# Reshaping a minibinder against an anthozoan NLR protein

The starting design was a 63-residue minibinder modelled against a sequence from NLR family CARD domain-containing protein 3 of Anthozoa. All structures and binding outcomes here were computed, not measured.

Target: MQYSLKDVNCKLTQLDLGDNKIGDQGAAHLSDALKDVNCKLTQLDLGDNKIGDQGAAHLSDALKDVNCKLTQLDLGLETLGVTRSRAAHLSDALKDVNCKLTQLNLRRNKIGRQGAAHLSDALKDVNCKLTQLNRHRNKIGRQGVAHLSDALKAVNGKLTQVNLCGNN

Starting binder: EIEKYLKKFKEALTSKESNKPLEEILRDLLSKLPTDSESSKDIAKALQALKNGKIGSLKFKID

Predicted starting complex, target first:
Amino acid sequence: MQYSLKDVNCKLTQLDLGDNKIGDQGAAHLSDALKDVNCKLTQLDLGDNKIGDQGAAHLSDALKDVNCKLTQLDLGLETLGVTRSRAAHLSDALKDVNCKLTQLNLRRNKIGRQGAAHLSDALKDVNCKLTQLNRHRNKIGRQGVAHLSDALKAVNGKLTQVNLCGNN
Amino acid sequence: EIEKYLKKFKEALTSKESNKPLEEILRDLLSKLPTDSESSKDIAKALQALKNGKIGSLKFKID
Repeated sequence: MQYSLKDVNCKLTQLDLGDNKIGDQGAAHLSDALKDVNCKLTQLDLGDNKIGDQGAAHLSDALKDVNCKLTQLDLGLETLGVTRSRAAHLSDALKDVNCKLTQLNLRRNKIGRQGAAHLSDALKDVNCKLTQLNRHRNKIGRQGVAHLSDALKAVNGKLTQVNLCGNN
Repeated sequence: EIEKYLKKFKEALTSKESNKPLEEILRDLLSKLPTDSESSKDIAKALQALKNGKIGSLKFKID
């Protein structure tokens, strides 16, 4: 019995670290893990943390890695940050053939009009696999909403549901 | 703080050997959390699942 645990790999597939004041260095550690072939994570919740532009860049690199198995990522924010750069980094990852994300939560990211444009470009990309994008309370304006609505109807057609409530 | 645990989580998530790195993290967290907190209850459940070889998800908050 005592040897049975010796040969068991970590089977953790879902990690929720929401509301933990995780910064860019913490995101870098998690990103390094996500690029490892032994990491089995498919769902990662990092909402309500302190991840800024560098952290988003680290996560984007991980999402482009062939070994990364994430299909769901939550980056909801309550604090101020540079929202446009985060959207650009994530949009680059979504266009990568290795990115496996089907669900992305950007609740309260304040991504703005420019961030919405970046995401719209990514949603039109043939490699983008998103089927759900949560955009609650992002202050993207009516023009940002129009950009995303057009992307939903684009030839790529993979995204079937976008939650835009509360984005005035 | 959380940063130290995230470094250890990287080791646990990439380990081929056993659940011991993850078990050590969870026991250390449990020793530092109030015994009646929701986080303490979540970690205790995770430790029990880990011993049964059935851990698939983990949620905790240090603050």

The binder's first helix lay along a target helix, with Leu6 and Leu13 on hydrophobic side chains and Lys10 salt-bridged to target Asp32. Its C-terminal strand paired with the target strand running from Gln14 to Asp16. Each step mutated the parent, meaning the best design up to that point.

## 1. Ile2→Trp/Ala12→Trp

In the binder's first helix, Ile2 rested on target Asn20 and Ile22, while Ala12 grazed target Cys10. The prediction was a large regression from the parent. No reliable pose emerged, perhaps because there was too little room for one or both indole rings.

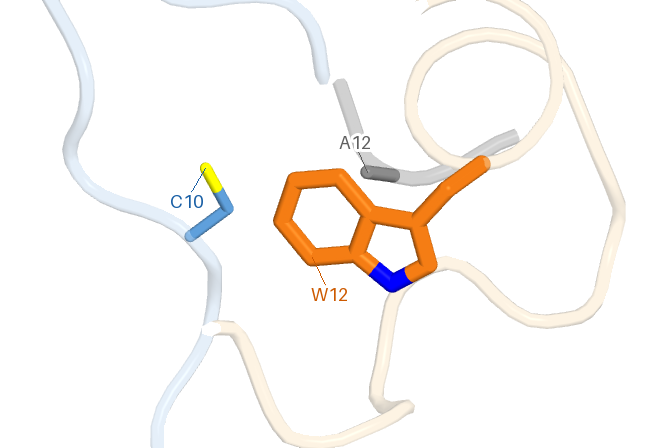
Ala12→Trp near target Cys10, overlaid on the parent's pose, with the old side chain gray, the new one orange and target residues blue. Throughout, dashed lines are the polar contacts of just the one model drawn; a bond that most other predictions lack is treated as absent in the text.

## 2. Glu17→Arg/Ile55→Gln

Both were loop residues: Glu17 brushed target Asn9, and Ile55 packed against target Leu12. The variant was predicted to bind far more loosely and could not be placed with confidence. A polar amide would suit that leucine poorly, though the charge reversal may also have mattered.

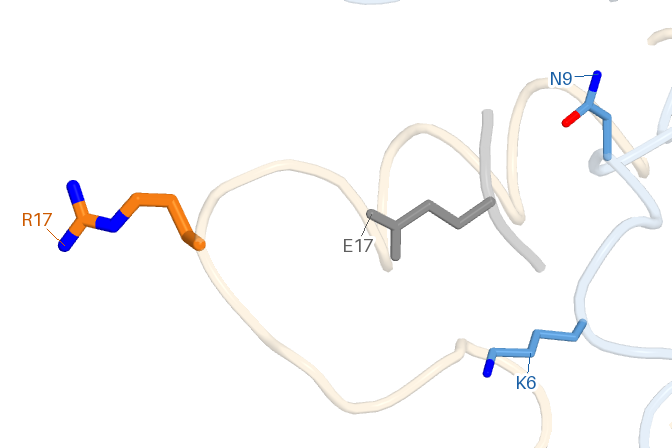
Glu17→Arg overlaid on the parent's pose, with target Lys6 and Asn9.

## 3. Leu50→Phe/Lys61→Ile

Leu50, in the third helix, had no lasting target contact, whereas Lys61, just past the strand, formed a salt bridge with target Asp19. Relative to the parent, the pair seemed to strongly disfavor the modelled complex, leaving its pose uncertain. Isoleucine cannot pair with a carboxylate, and phenylalanine may have disturbed the binder's own packing.

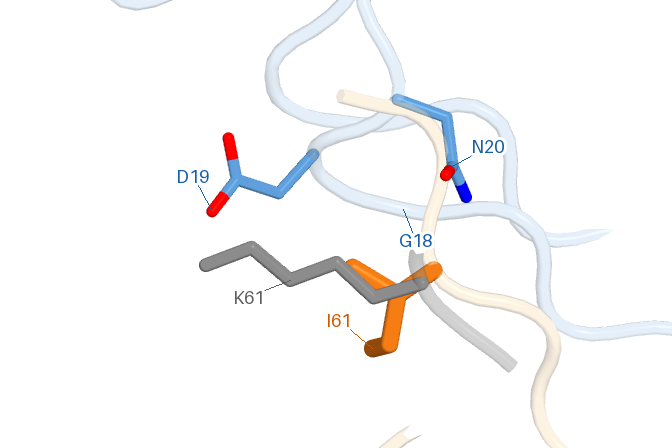
Lys61→Ile overlaid on the parent's pose, with target Gly18, Asp19 and Asn20.

## 4. Leu6→Met/Phe60→Ile

Leu6 sat on target Ile22, Gly26 and Leu30. Phe60, in the strand, packed on target Leu17 and hydrogen-bonded through its backbone to target Asp16 and Asn20. A large gain in affinity was predicted, and this variant became the parent.

Met6 kept the leucine's partners and added target Leu17 and His29, while Ile60 preserved the phenylalanine's contacts. Binder Phe9 also reached target Leu15 and Leu17, although Ile2 and Lys16 each lost a contact. Flexible methionine and a smaller, strand-favoring isoleucine plausibly fitted better around target Leu17, but neither could be credited alone.

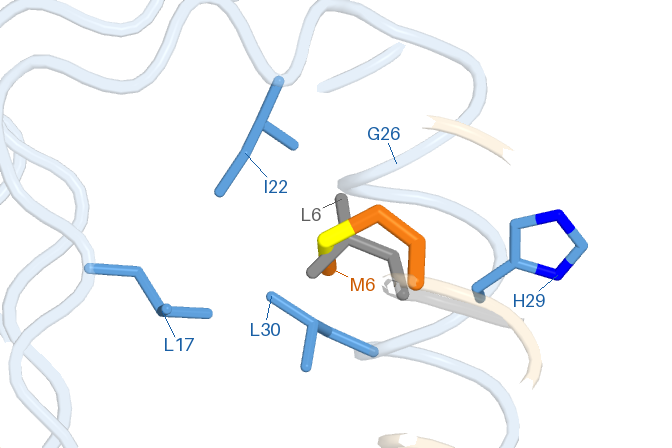
Leu6→Met with target Leu17, Ile22, Gly26, His29 and Leu30.

## 5. Leu13→Ala/Leu58→Ile

Leu13 packed among target Leu12, Ala33, Cys39 and Leu41, and the strand's Leu58 lay on target Leu12 and Leu15. The computed result was a steep regression, with no dependable pose. Alanine probably left a hydrophobic pocket unfilled, and isoleucine's different branching may have fitted poorly.

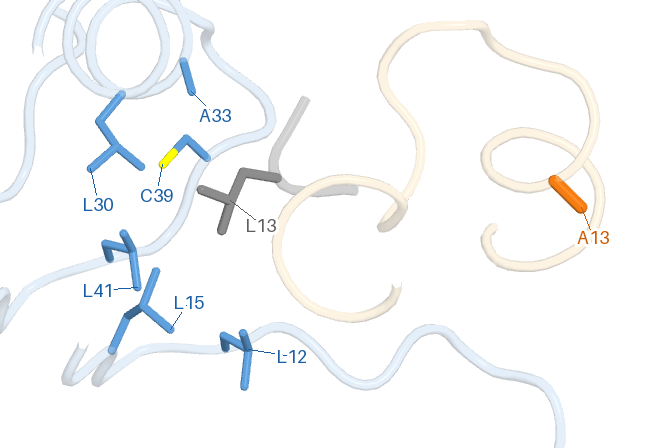
Leu13→Ala overlaid on the parent's pose, with target Leu12, Leu15, Leu30, Ala33, Cys39 and Leu41.

## 6. Gly53→Arg/Ile60→Lys

Gly53, in a loop, only skimmed target Cys10, while Ile60 covered target Leu17. Binding was predicted to be much looser, and the arrangement was unresolved. Placing a charge against leucine was a likely cost, as was losing glycine's backbone freedom.

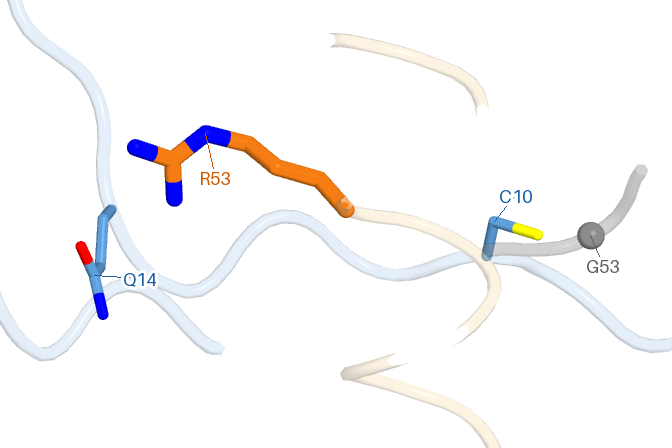
Gly53→Arg overlaid on the parent's pose, with target Cys10 and Gln14.

## 7. Gly53→Arg/Leu58→Phe

The same glycine was replaced together with Leu58, the strand's contact with target Leu12 and Leu15. The modelled complex was heavily disfavored relative to the parent's. Arg53 reached target Val8, and Phe58 kept the strand pairing and target Leu12 but lost Leu15. The ring may have been the wrong shape, although Arg53, shared with step 6, could also have been responsible.

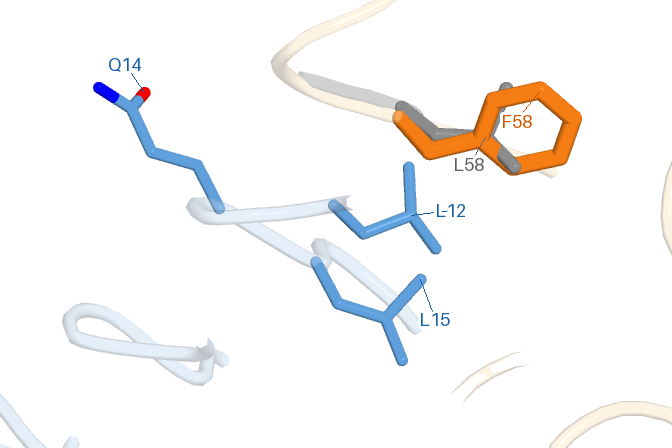
Leu58→Phe with target Leu12, Gln14 and Leu15.

## 8. Lys16→Leu/Lys59→Leu

Lys16, in a loop, lightly touched target Asn9, Lys11 and Asn38, and the strand's Lys59 lay against target Asp16. A large loss in affinity was predicted, without a trustworthy pose. Both sites faced polar groups, which leucine would probably complement less well.

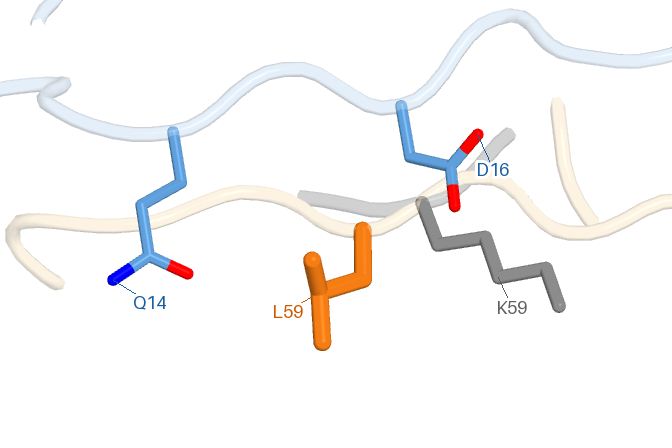
Lys59→Leu with target Gln14 and Asp16.

## 9. Ser18→Gln/Ile62→Phe

Ser18, in the second helix, hydrogen-bonded to target Lys11. Ile62 packed on target Asn20 and bonded to it through the backbone. The prediction was an improvement, and both mutations were carried forward.

Gln18 packed on target Lys11 and hydrogen-bonded to the backbone of target Leu12, while Phe62 kept the isoleucine's contacts. Binder Ile2 gained target Lys21, and Leu13 lost its packing on target Cys39. Glutamine's longer reach may have helped, though its effect was not isolated.

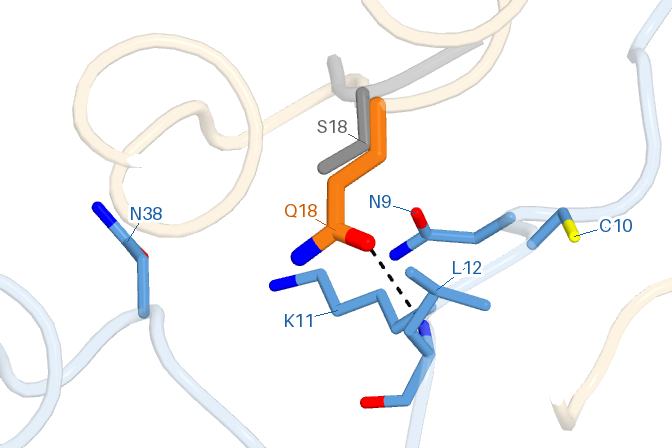
Ser18→Gln with target Asn9, Cys10, Lys11, Leu12 and Asn38.

## 10. Thr14→Asn/Leu50→Ala/Phe62→Tyr

Thr14, ending the first helix, touched target Ala33 and Asp36 and bonded through its backbone to target Asn38. Leu50 grazed target Cys10, and Phe62 lay on target Asn20. The variant was predicted to be far looser, with no convincing placement. Shrinking Leu50 might have weakened the binder's core, but the three effects could not be separated.

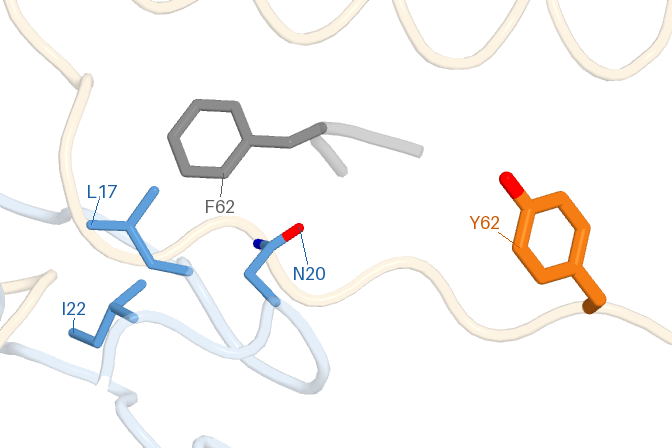
Phe62→Tyr overlaid on the parent's pose, with target Leu17, Asn20 and Ile22.

## 11. Thr14→Ala/Gly56→Asn

Thr14 lay against target Ala33 and Asp36, while Gly56, just before the strand, made backbone hydrogen bonds with target Thr13 and Gln14. Modelled complex formation seemed essentially unaffected, so the parent stayed. Ala14 gave up target Ala33 but kept Asp36 and the bond to Asn38. Asn56 retained glycine's bonds, probably because they needed only the backbone.

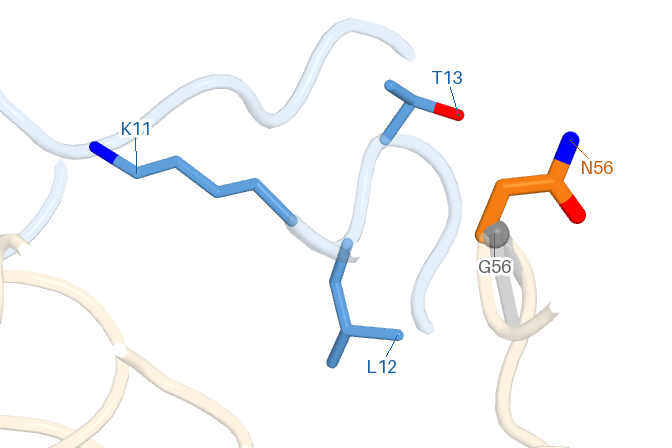
Gly56→Asn with target Lys11, Leu12 and Thr13.

## 12. Thr14→Ala/Ile55→Leu

The same threonine was changed alongside Ile55, which now packed on target Cys10 and Leu12. Predicted affinity was about level with the parent's, and neither mutation was kept. Ala14 behaved as before, and the similarly hydrophobic Leu55 held both partners. Binder Lys16 and Asn19 gained backbone hydrogen bonds to target Asn9, without evident benefit.

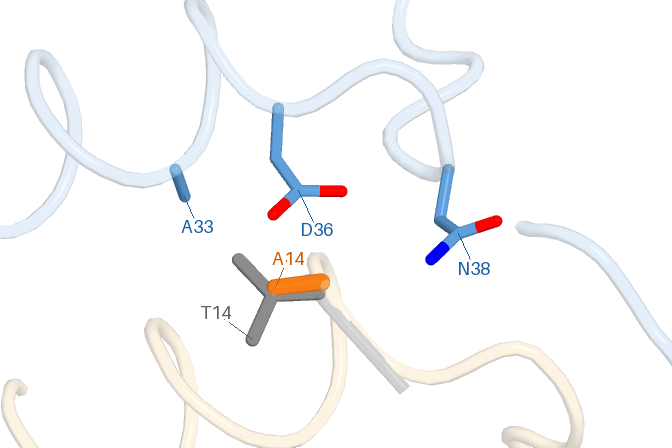
Thr14→Ala with target Ala33, Asp36 and Asn38.

## 13. Glu3→His/Leu13→Ile

Glu3 hydrogen-bonded to target His29, and Leu13 nestled among target Leu12, Ala33 and Leu41. The calculation showed a severe regression. His3 made no stable contact, Ile13 touched target Leu17 instead of the leucine's partners, and binder Met6 and Lys7 lost target His29. The helix apparently shifted, perhaps through the lost hydrogen bond or the awkward fit of a β-branched residue.

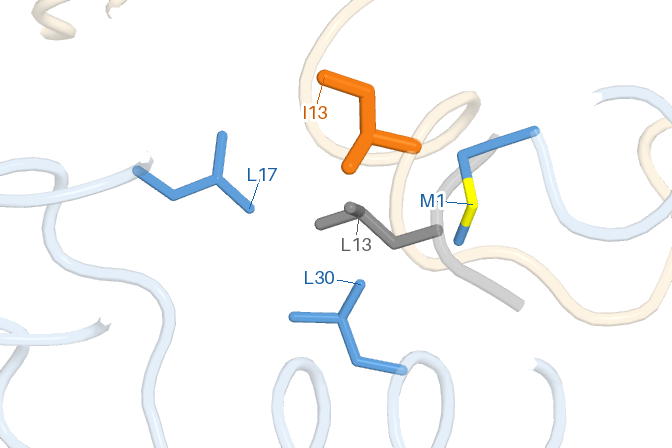
Leu13→Ile, with the parent overlaid on the new pose, and target Met1, Leu17 and Leu30.

## 14. Leu22→Phe/Gly56→Asn

Leu22, in the second helix, packed on target Leu12, and Gly56 bonded to target Thr13 and Gln14. Predicted binding was probably indistinguishable from that of the parent, which was retained. Both replacements preserved these contacts. Binder Leu13 regained packing on target Cys39 while Ile55 lost target Leu12, possibly an even trade.

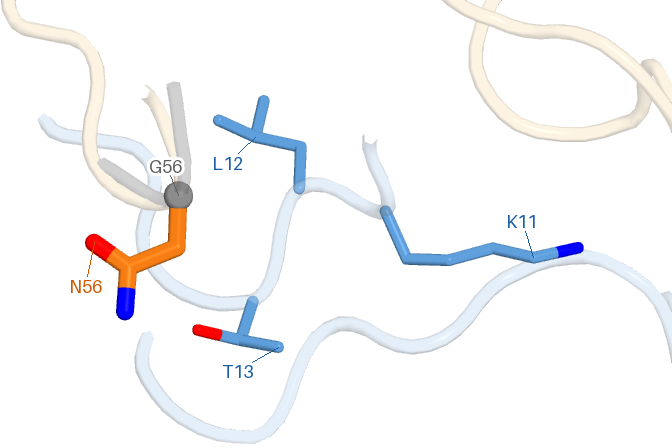
Gly56→Asn with target Lys11, Leu12 and Thr13.

## 15. Thr14→Ala/Ile55→Leu/Gly56→Asn

These mutations replaced the threonine beside target Ala33 and Asp36, the isoleucine on target Cys10 and Leu12, and the glycine bonded to target Thr13 and Gln14. Together they seemed to favor the modelled complex, and the variant became the parent.

Local contacts matched steps 11 and 12. Binder Lys16, Gln18 and Asn19 all gained contacts with target Asn9, the first two by backbone hydrogen bonds. Since both pairs had been neutral, the benefit apparently needed the combination, perhaps by seating the binder better against this target loop.

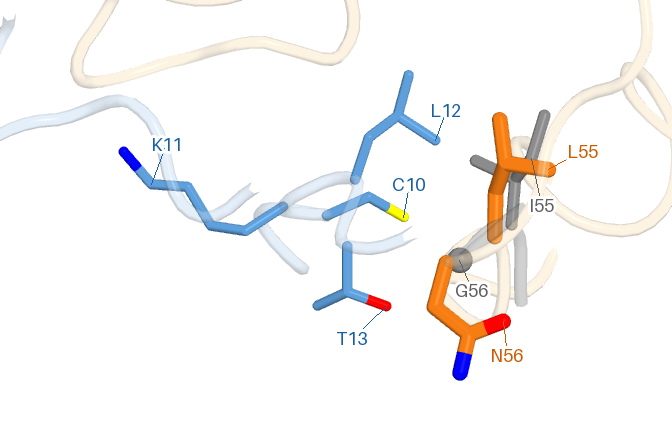
Gly56→Asn and Ile55→Leu with target Cys10, Lys11, Leu12 and Thr13.

## 16. Lys7→Arg/Phe9→Thr

In the first helix, Lys7 rested on target His29, while Phe9 made only glancing contact with target Leu15 and Leu17. A large affinity loss was predicted, and no pose was credible. Those modest contacts explained little, though small, polar threonine may have undermined the binder's own packing.

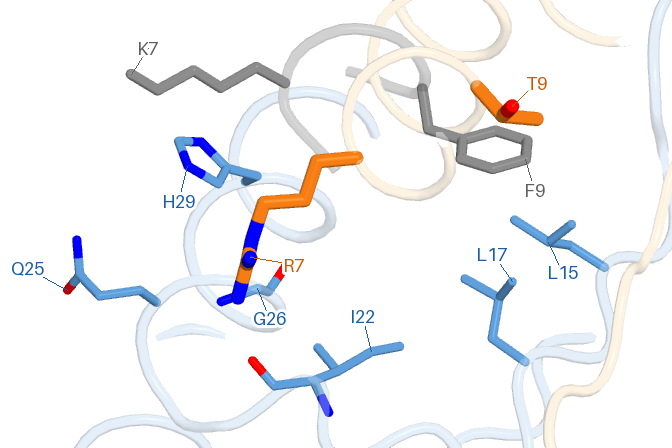
Phe9→Thr and Lys7→Arg overlaid on the parent's pose, with target Leu15, Leu17, Ile22, Gln25, Gly26 and His29.

## The resulting design and the target's preferences

The best design came from step 15 and carried Leu6→Met/Thr14→Ala/Ser18→Gln/Ile55→Leu/Gly56→Asn/Phe60→Ile/Ile62→Phe. It had a confidently modelled interface and was predicted to bind far better than the start.

Final binder: EIEKYMKKFKEALASKEQNKPLEEILRDLLSKLPTDSESSKDIAKALQALKNGKLNSLKIKFD

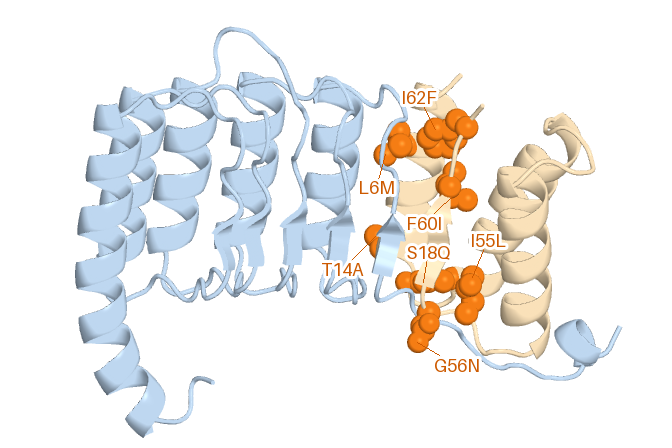
The final complex, with the target pale blue, the binder pale orange and side chains that differ from the start as orange spheres.

The predictions favored a helix and a paired strand covering the target's hydrophobic patch with mostly aliphatic side chains. Binder Met6 and Ile60 shared target Leu17, Leu13 sat among target Leu12, Ala33 and Leu41, and Leu55 and Leu58 also covered target Leu12. Backbone hydrogen bonds from positions 56, 58, 60 and 62 secured the strand.

Around the rim, the models favored polar partners: binder Glu3 for target His29, lysines at 10, 59 and 61 for target Asp32, Asp16 and Asp19, and Gln18 for the backbone of target Leu12.

The predictions argued against replacing Leu13, Leu58, Phe9 or Gly53, putting polar or charged residues at 55 or 60, adding tryptophans at 2 and 12, or making Lys59 or Lys61 hydrophobic. Because mutations always came in groups, each warning remains an inference.